Engineer: The target is a bacterial GIY-YIG domain-containing protein: MKQRKFYVYIITNKNNTTFYIGVSDNLMRRMFEHRNELIDGFSKKYQLHKLVYFEEFNYIYNAIRREKQLKNWHRDWKINLIKKDNPNFKDLSEEWFEEMPKQVRHDKKRDSEISSG

The starting nanobody is: QVQLQESGGGLVQPGGSLRLSCAASGSSISDYAVGWYRQDPGKGRELVALIFDDDVAYYAGSVKGRFTISRDNAKNTVYLEMSSLKPEDTAVYYCNAGLLGRRGNAEDFWGQGTQVTVSS

Predicted complex (target, then binder):
Amino acid sequence: MKQRKFYVYIITNKNNTTFYIGVSDNLMRRMFEHRNELIDGFSKKYQLHKLVYFEEFNYIYNAIRREKQLKNWHRDWKINLIKKDNPNFKDLSEEWFEEMPKQVRHDKKRDSEISSG
Amino acid sequence: QVQLQESGGGLVQPGGSLRLSCAASGSSISDYAVGWYRQDPGKGRELVALIFDDDVAYYAGSVKGRFTISRDNAKNTVYLEMSSLKPEDTAVYYCNAGLLGRRGNAEDFWGQGTQVTVSS
Repeated sequence: MKQRKFYVYIITNKNNTTFYIGVSDNLMRRMFEHRNELIDGFSKKYQLHKLVYFEEFNYIYNAIRREKQLKNWHRDWKINLIKKDNPNFKDLSEEWFEEMPKQVRHDKKRDSEISSG
Repeated sequence: QVQLQESGGGLVQPGGSLRLSCAASGSSISDYAVGWYRQDPGKGRELVALIFDDDVAYYAGSVKGRFTISRDNAKNTVYLEMSSLKPEDTAVYYCNAGLLGRRGNAEDFWGQGTQVTVSS
């Protein structure tokens, strides 16, 4: 059995104006879902596709506690946290997926949306 | 280091079926996200199907309902079962295995590709 990991992460939009904090036991899959807008709700509504921060945990309760802590922070504190290791707000998931988001976004169509199997 | 070998491509009539295999060697792919991509000459690669290490799978809209991706960790192999094949499915099919690195860098490996041709 592989070691199970848990992640607290922060995603934002292109202009870094709206932030979402989440927790997942599969960060790579979760970012695929966010980048392809496969999760209904806030992150889809505001097109939050850019991963700007994450932390890894061995235990789910530590990740949940951290998520709640970060959700209660002032916006400026979140920005300072991100800037420590990612001052330019680069998409940390940019090279995780070969064809995303370049081809899908430039087409402006939703017909090619990837769906769960 | 993972090495990937695709097989199972060929020439098939419209409506036919093929099963592609992506056999891995060097390391287990059980922790990898594995995807099938296809490419027409002169175009970028298009994601066809993706299966994550927790066995959740996703499909391009153009192949949903016709293609099935699956993982057999005991054989260190990922499959793409293709049915109801159409001429527009003609392409070179590649498998890719990706793993999240420590600093957010993805580490991934590509196979050499297998040709699928759907023609009457």

Analyst: Every structure and outcome here comes from computed predictions of the interface, not from measurements of binding.

Engineer: Numbering sequentially along each chain, what does L100I in the binder's CDR3 do?

Analyst: It is predicted to be neutral. Leu100 rests against the target's Leu27 and Trp96. Isoleucine keeps Trp96 and trades Leu27 for Met28, which the binder's Ala33 now also meets. One hydrophobic arrangement seems as good as the other, and leucine stays.

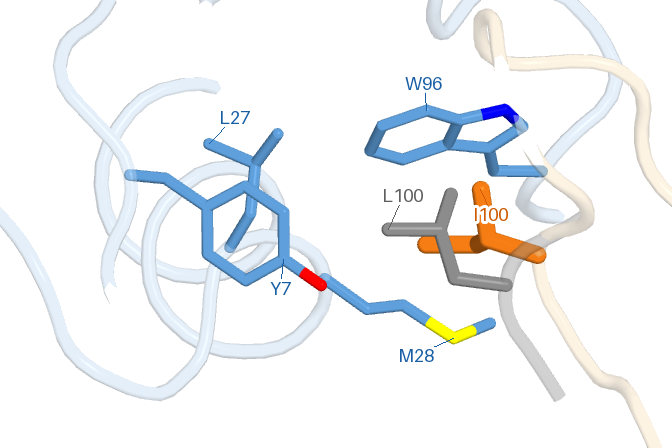
L100I, with the old side chain gray, the new one orange, and target Tyr7, Leu27, Met28 and Trp96 blue. In every panel, a dashed line is a polar contact in that particular model; the description keeps to bonds found in a majority of the models.

Engineer: What about Y58H in CDR2?

Analyst: The prediction is strongly deleterious. Tyr58 lies against the target's Arg29, Phe32, Glu33, Leu38 and Ser115, and hydrogen-bonds to Glu33. With histidine, the binder cannot be placed reliably. The smaller, more polar ring probably cannot cover the same patch.

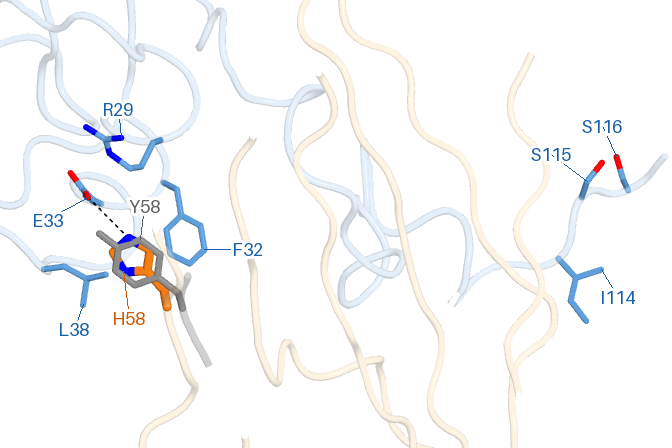
Y58H, with target residues including Arg29, Phe32, Glu33 and Leu38.

Engineer: And F52Y, in the same loop?

Analyst: This mutant is predicted to be strongly deleterious. Phe52 nestles against the target's Met28, Arg29 and Phe32, while tyrosine yields no trustworthy binding arrangement. Only a hydroxyl is added, which suggests that the site lacks room or a partner for it.

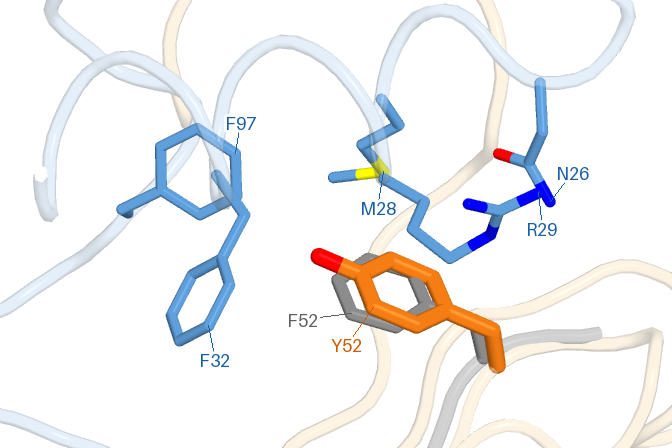
F52Y laid onto the earlier design's pose, near target Met28, Arg29 and Phe32.

Engineer: How does L50M in CDR2 fare?

Analyst: It comes out neutral in the predictions. Leu50 sits against the target's Phe32, whereas methionine only grazes that ring and the binder shifts. This contact appears to tolerate some loosening, but the substitution is not kept.

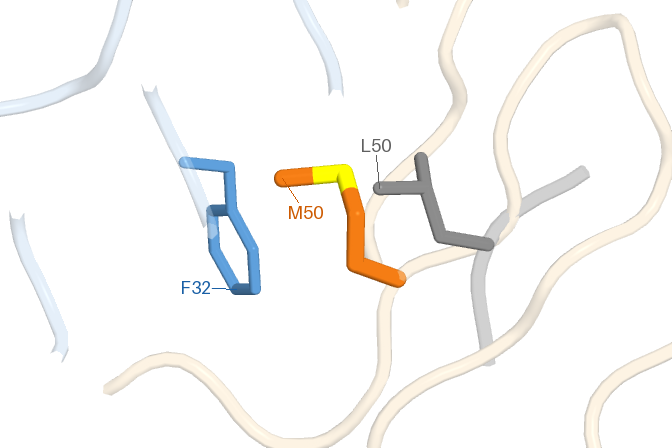
L50M beside target Phe32.

Engineer: What happens with Y58L?

Analyst: A strongly deleterious effect is predicted. No dependable pose emerges to replace the one in which tyrosine spans the target's Arg29, Phe32 and Glu33. Leucine has neither the broad ring nor the hydroxyl that bonds to Glu33, so hydrophobicity alone seems insufficient.

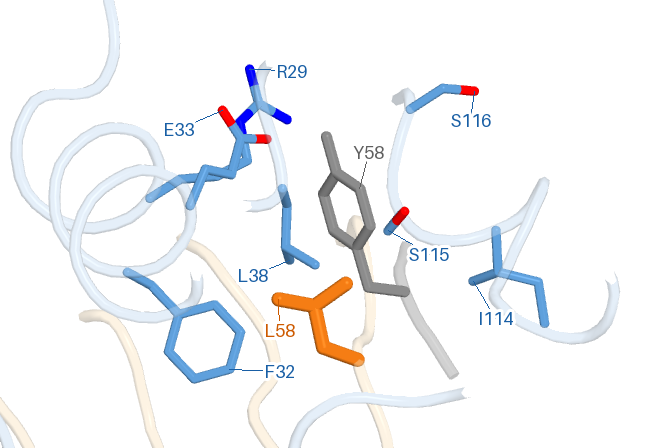
Y58L, with target residues including Arg29, Phe32, Glu33 and Leu38.

Engineer: And R103H in CDR3?

Analyst: That is predicted to be neutral. Arginine and histidine both merely brush the target's Phe54, so there is probably little interaction to lose. The working design is still the starting sequence.

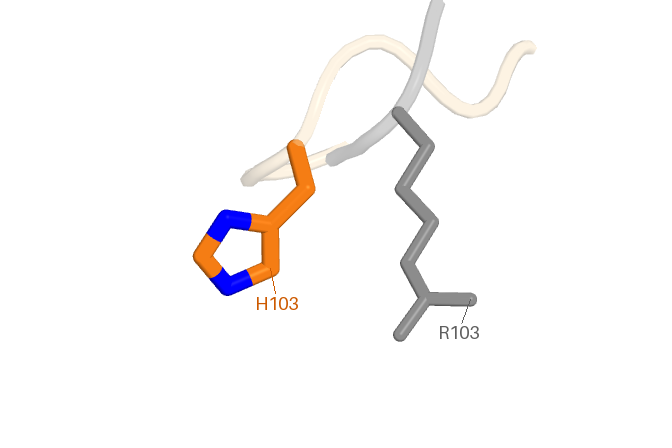
R103H, with no target residue close enough to be drawn.

Engineer: What does A106V in CDR3 do?

Analyst: It is predicted to be beneficial. Ala106 contacts the target's Trp96, and valine reaches Met28 as well, with a shift in pose. Its extra methyl groups plausibly fill space between these hydrophobic side chains. This mutant becomes the working design.

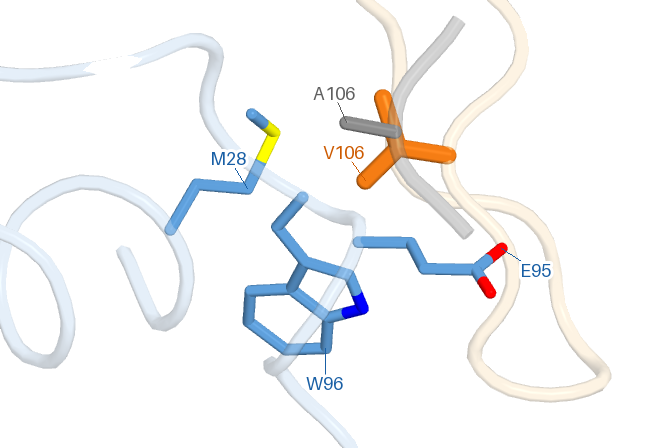
A106V with target Met28, Glu95 and Trp96.

Engineer: How about G98E, also in CDR3?

Analyst: The substitution is predicted to be deleterious. Gly98 only skims the target's Met28. With glutamate the binder docks differently, and the new side chain meets the target's Phe57 and Tyr59 and hydrogen-bonds to Asn62 and the Asn58 backbone. A charged group may not fit beside Met28, and the new contacts apparently do not compensate. Glycine stays.

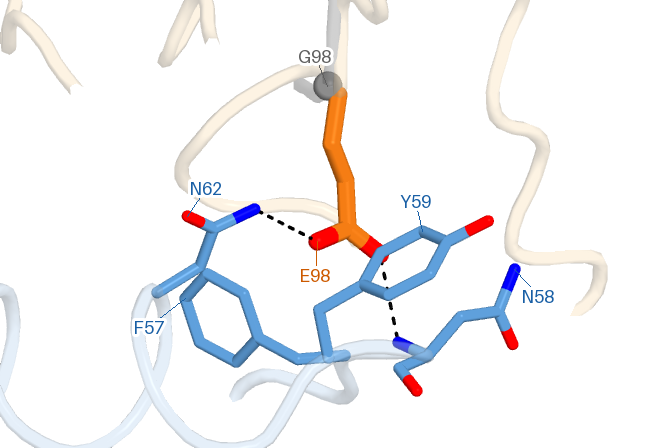
G98E, with the old binder laid onto the new pose, near target Phe57, Asn58, Tyr59 and Asn62.

Engineer: And A57T in CDR2?

Analyst: The predicted effect is neutral. Ala57 has no consistent partner, and threonine makes only glancing contact with the target's His106, Asp107 and Lys108. That is probably too little to matter, and alanine remains.

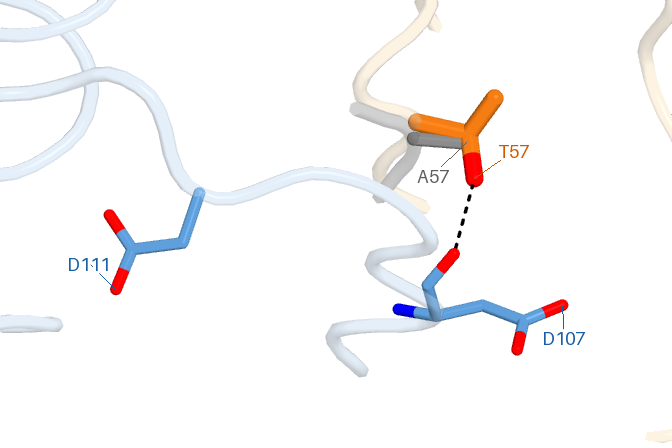
A57T with target Asp107 and Asp111.

Engineer: What comes of L99M in CDR3?

Analyst: It is predicted to be beneficial. Leucine and methionine both make only marginal contact with the target's Met28, so the contacts do not explain the gain. Met99 joins Val106 in the working design.

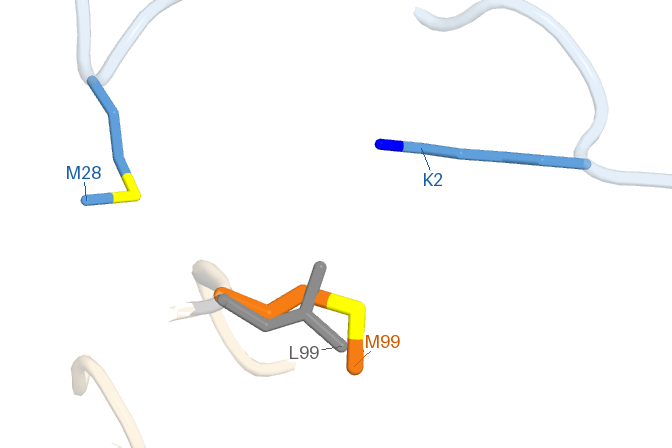
L99M with target Lys2 and Met28.

Engineer: What about F52E?

Analyst: The prediction is strongly deleterious. In the working design, Phe52 lies against the target's Met28, Arg29, Phe32 and Phe97, while the mutant has no reliable placement. Although Arg29 offers an opposite charge, burying a carboxylate among largely nonpolar neighbours is likely to be costly.

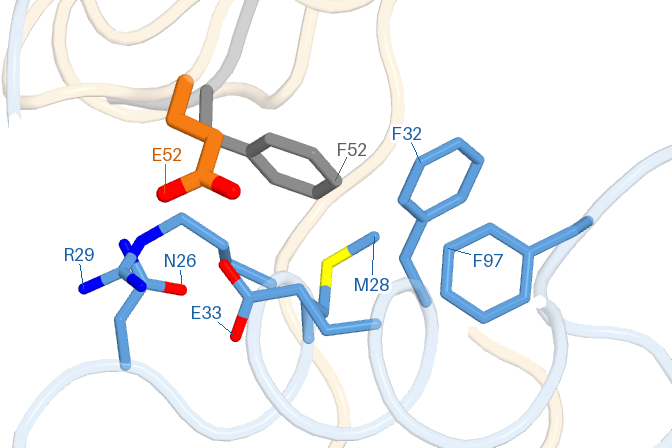
F52E laid onto the earlier design's pose, near target Met28, Arg29, Phe32 and Phe97.

Engineer: How does D54S in CDR2 turn out?

Analyst: It is predicted to be strongly deleterious. Asp54 hydrogen-bonds to the target's Asn26 and lies against Arg29, forming a salt bridge. Serine retains only a faint contact with Arg29, and the pose moves. Those interactions seem to outweigh any repulsion between the aspartate and the target's nearby Asp25.

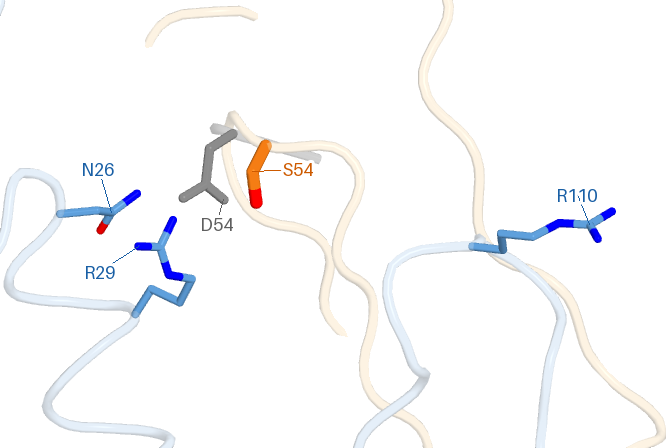
D54S with target Asn26, Arg29 and Arg110.

Engineer: And next door, D53N?

Analyst: This one is predicted to be neutral. Asp53 forms a salt bridge with the target's Lys2 and a hydrogen bond with Asn26. Asparagine keeps just the hydrogen bond as the binder resettles, so the charge here appears dispensable. The working design is unchanged.

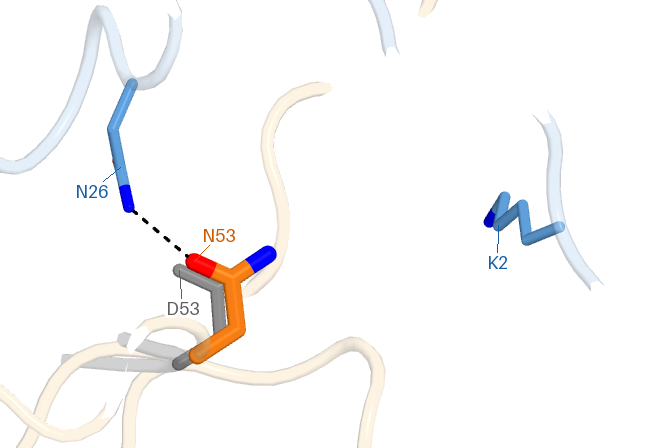
D53N with target Lys2 and Asn26.

Engineer: What does F52L do?

Analyst: A strongly deleterious result is predicted. Phenylalanine fits against the target's Met28, Arg29, Phe32 and Phe97, but leucine leaves the docking uncertain. Taken with tyrosine and glutamate, this suggests that the site needs a flat, nonpolar ring of just this size.

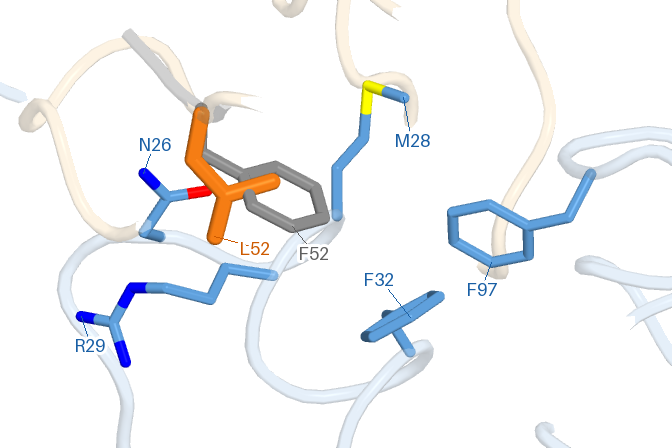
F52L laid onto the earlier design's pose, near target Met28, Arg29, Phe32 and Phe97.

Engineer: What about V106A, now that the binder carries Met99?

Analyst: The reversal is predicted to be deleterious. Alanine keeps the target's Trp96 but loses Met28. As the pose shifts, the binder's Leu100 also parts from target Tyr7 and Met28, and the binder's Asp31 from target Lys2. Valine seems to help seat more than itself, and it stays.

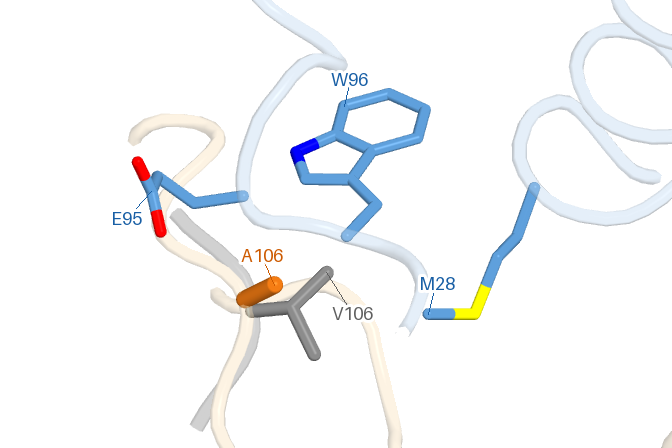
V106A with target Met28, Glu95 and Trp96.

Engineer: How does D108K in CDR3 fare?

Analyst: It is predicted to be beneficial. The binder's Asp108 has no lasting contact with the target. In an adjusted pose, lysine lies along the target's Trp96, hydrogen-bonds to the Glu95 backbone and forms a salt bridge with Glu98. A long, positive side chain probably suits this acidic loop better than a short, negative one. The working design takes it on.

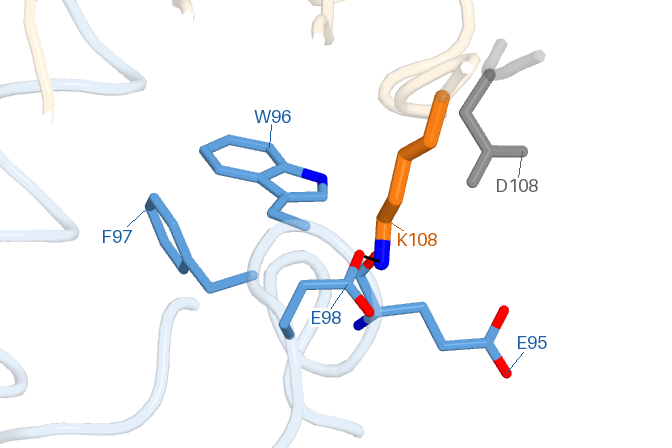
D108K with target Glu95, Trp96, Phe97 and Glu98.

Engineer: And Y58I?

Analyst: The mutant is predicted to be deleterious. Isoleucine keeps the target's Phe32 and Leu38 and, as the binder moves, picks up target Val104 and His106. It gives up Arg29 and Glu33, including the hydrogen bond. As with histidine and leucine, the likely problem is losing tyrosine's combination of ring and hydroxyl.

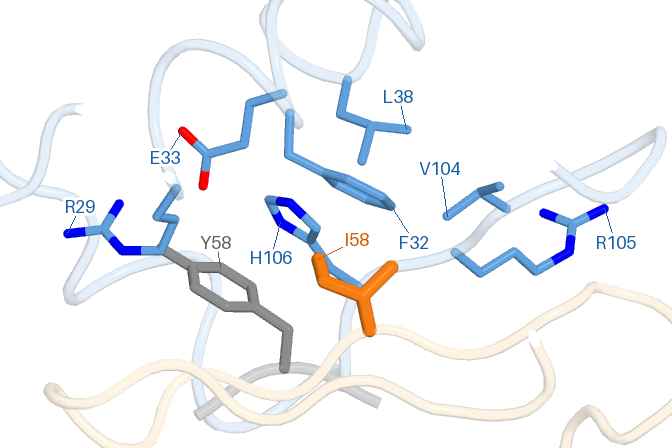
Y58I, with target residues including Arg29, Phe32, Glu33, Leu38, Val104 and His106.

Engineer: What happens with D53S?

Analyst: The prediction is neutral. In the working design, Asp53 now has only its hydrogen bond to the target's Asn26, and serine preserves that despite a shift in pose. A small polar side chain seems sufficient, though aspartate is retained.

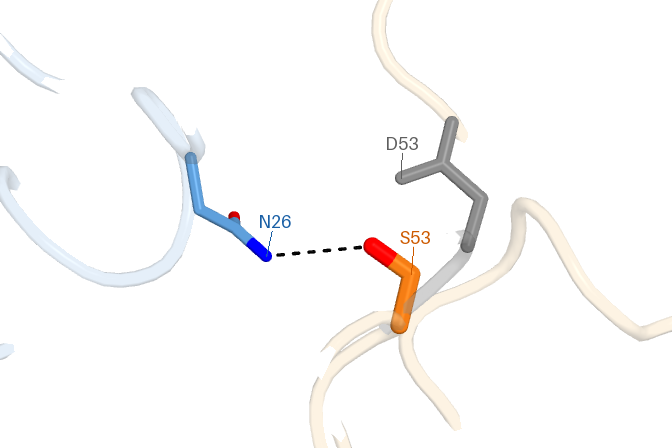
D53S beside target Asn26.

Engineer: Which design is best overall?

Analyst: The one carrying A106V+L99M+D108K. Together these substitutions are predicted to be strongly beneficial relative to the start, and the interface is modelled with confidence. Its sequence is: QVQLQESGGGLVQPGGSLRLSCAASGSSISDYAVGWYRQDPGKGRELVALIFDDDVAYYAGSVKGRFTISRDNAKNTVYLEMSSLKPEDTAVYYCNAGMLGRRGNVEKFWGQGTQVTVSS

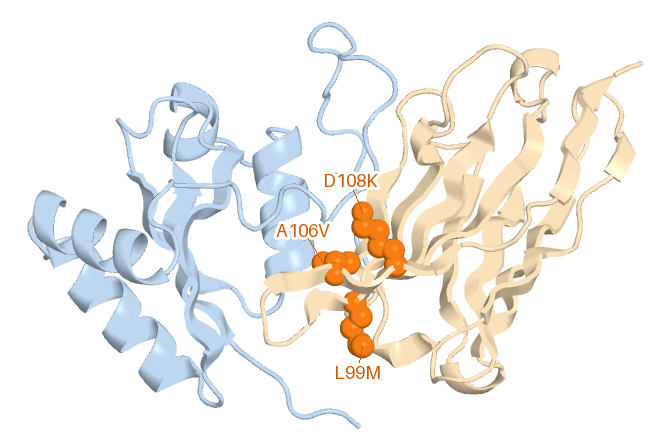
The final complex, with the target pale blue, the binder pale orange and the side chains that differ from the start as orange spheres.

Engineer: What does this target want from a binder?

Analyst: The predictions favor a CDR2 closely fitted to the target helix bearing Met28, Arg29, Phe32 and Glu33. On the binder, that means phenylalanine's plain ring at 52, tyrosine at 58 to cover the helix and bond to target Glu33, and aspartate at 54 to engage target Arg29 and Asn26. Position 53 accepts other small hydrogen-bonding side chains.

In CDR3, they favor leucine or isoleucine at 100 and valine at 106 against the target's Met28 and Trp96, with lysine at 108 reaching target Glu98. Methionine is preferred to leucine at 99, for reasons the contacts leave open.

They disfavor replacing the binder's Phe52 or Tyr58, even with similar residues, trading Asp54 for serine, shrinking Val106, or putting glutamate in place of Gly98.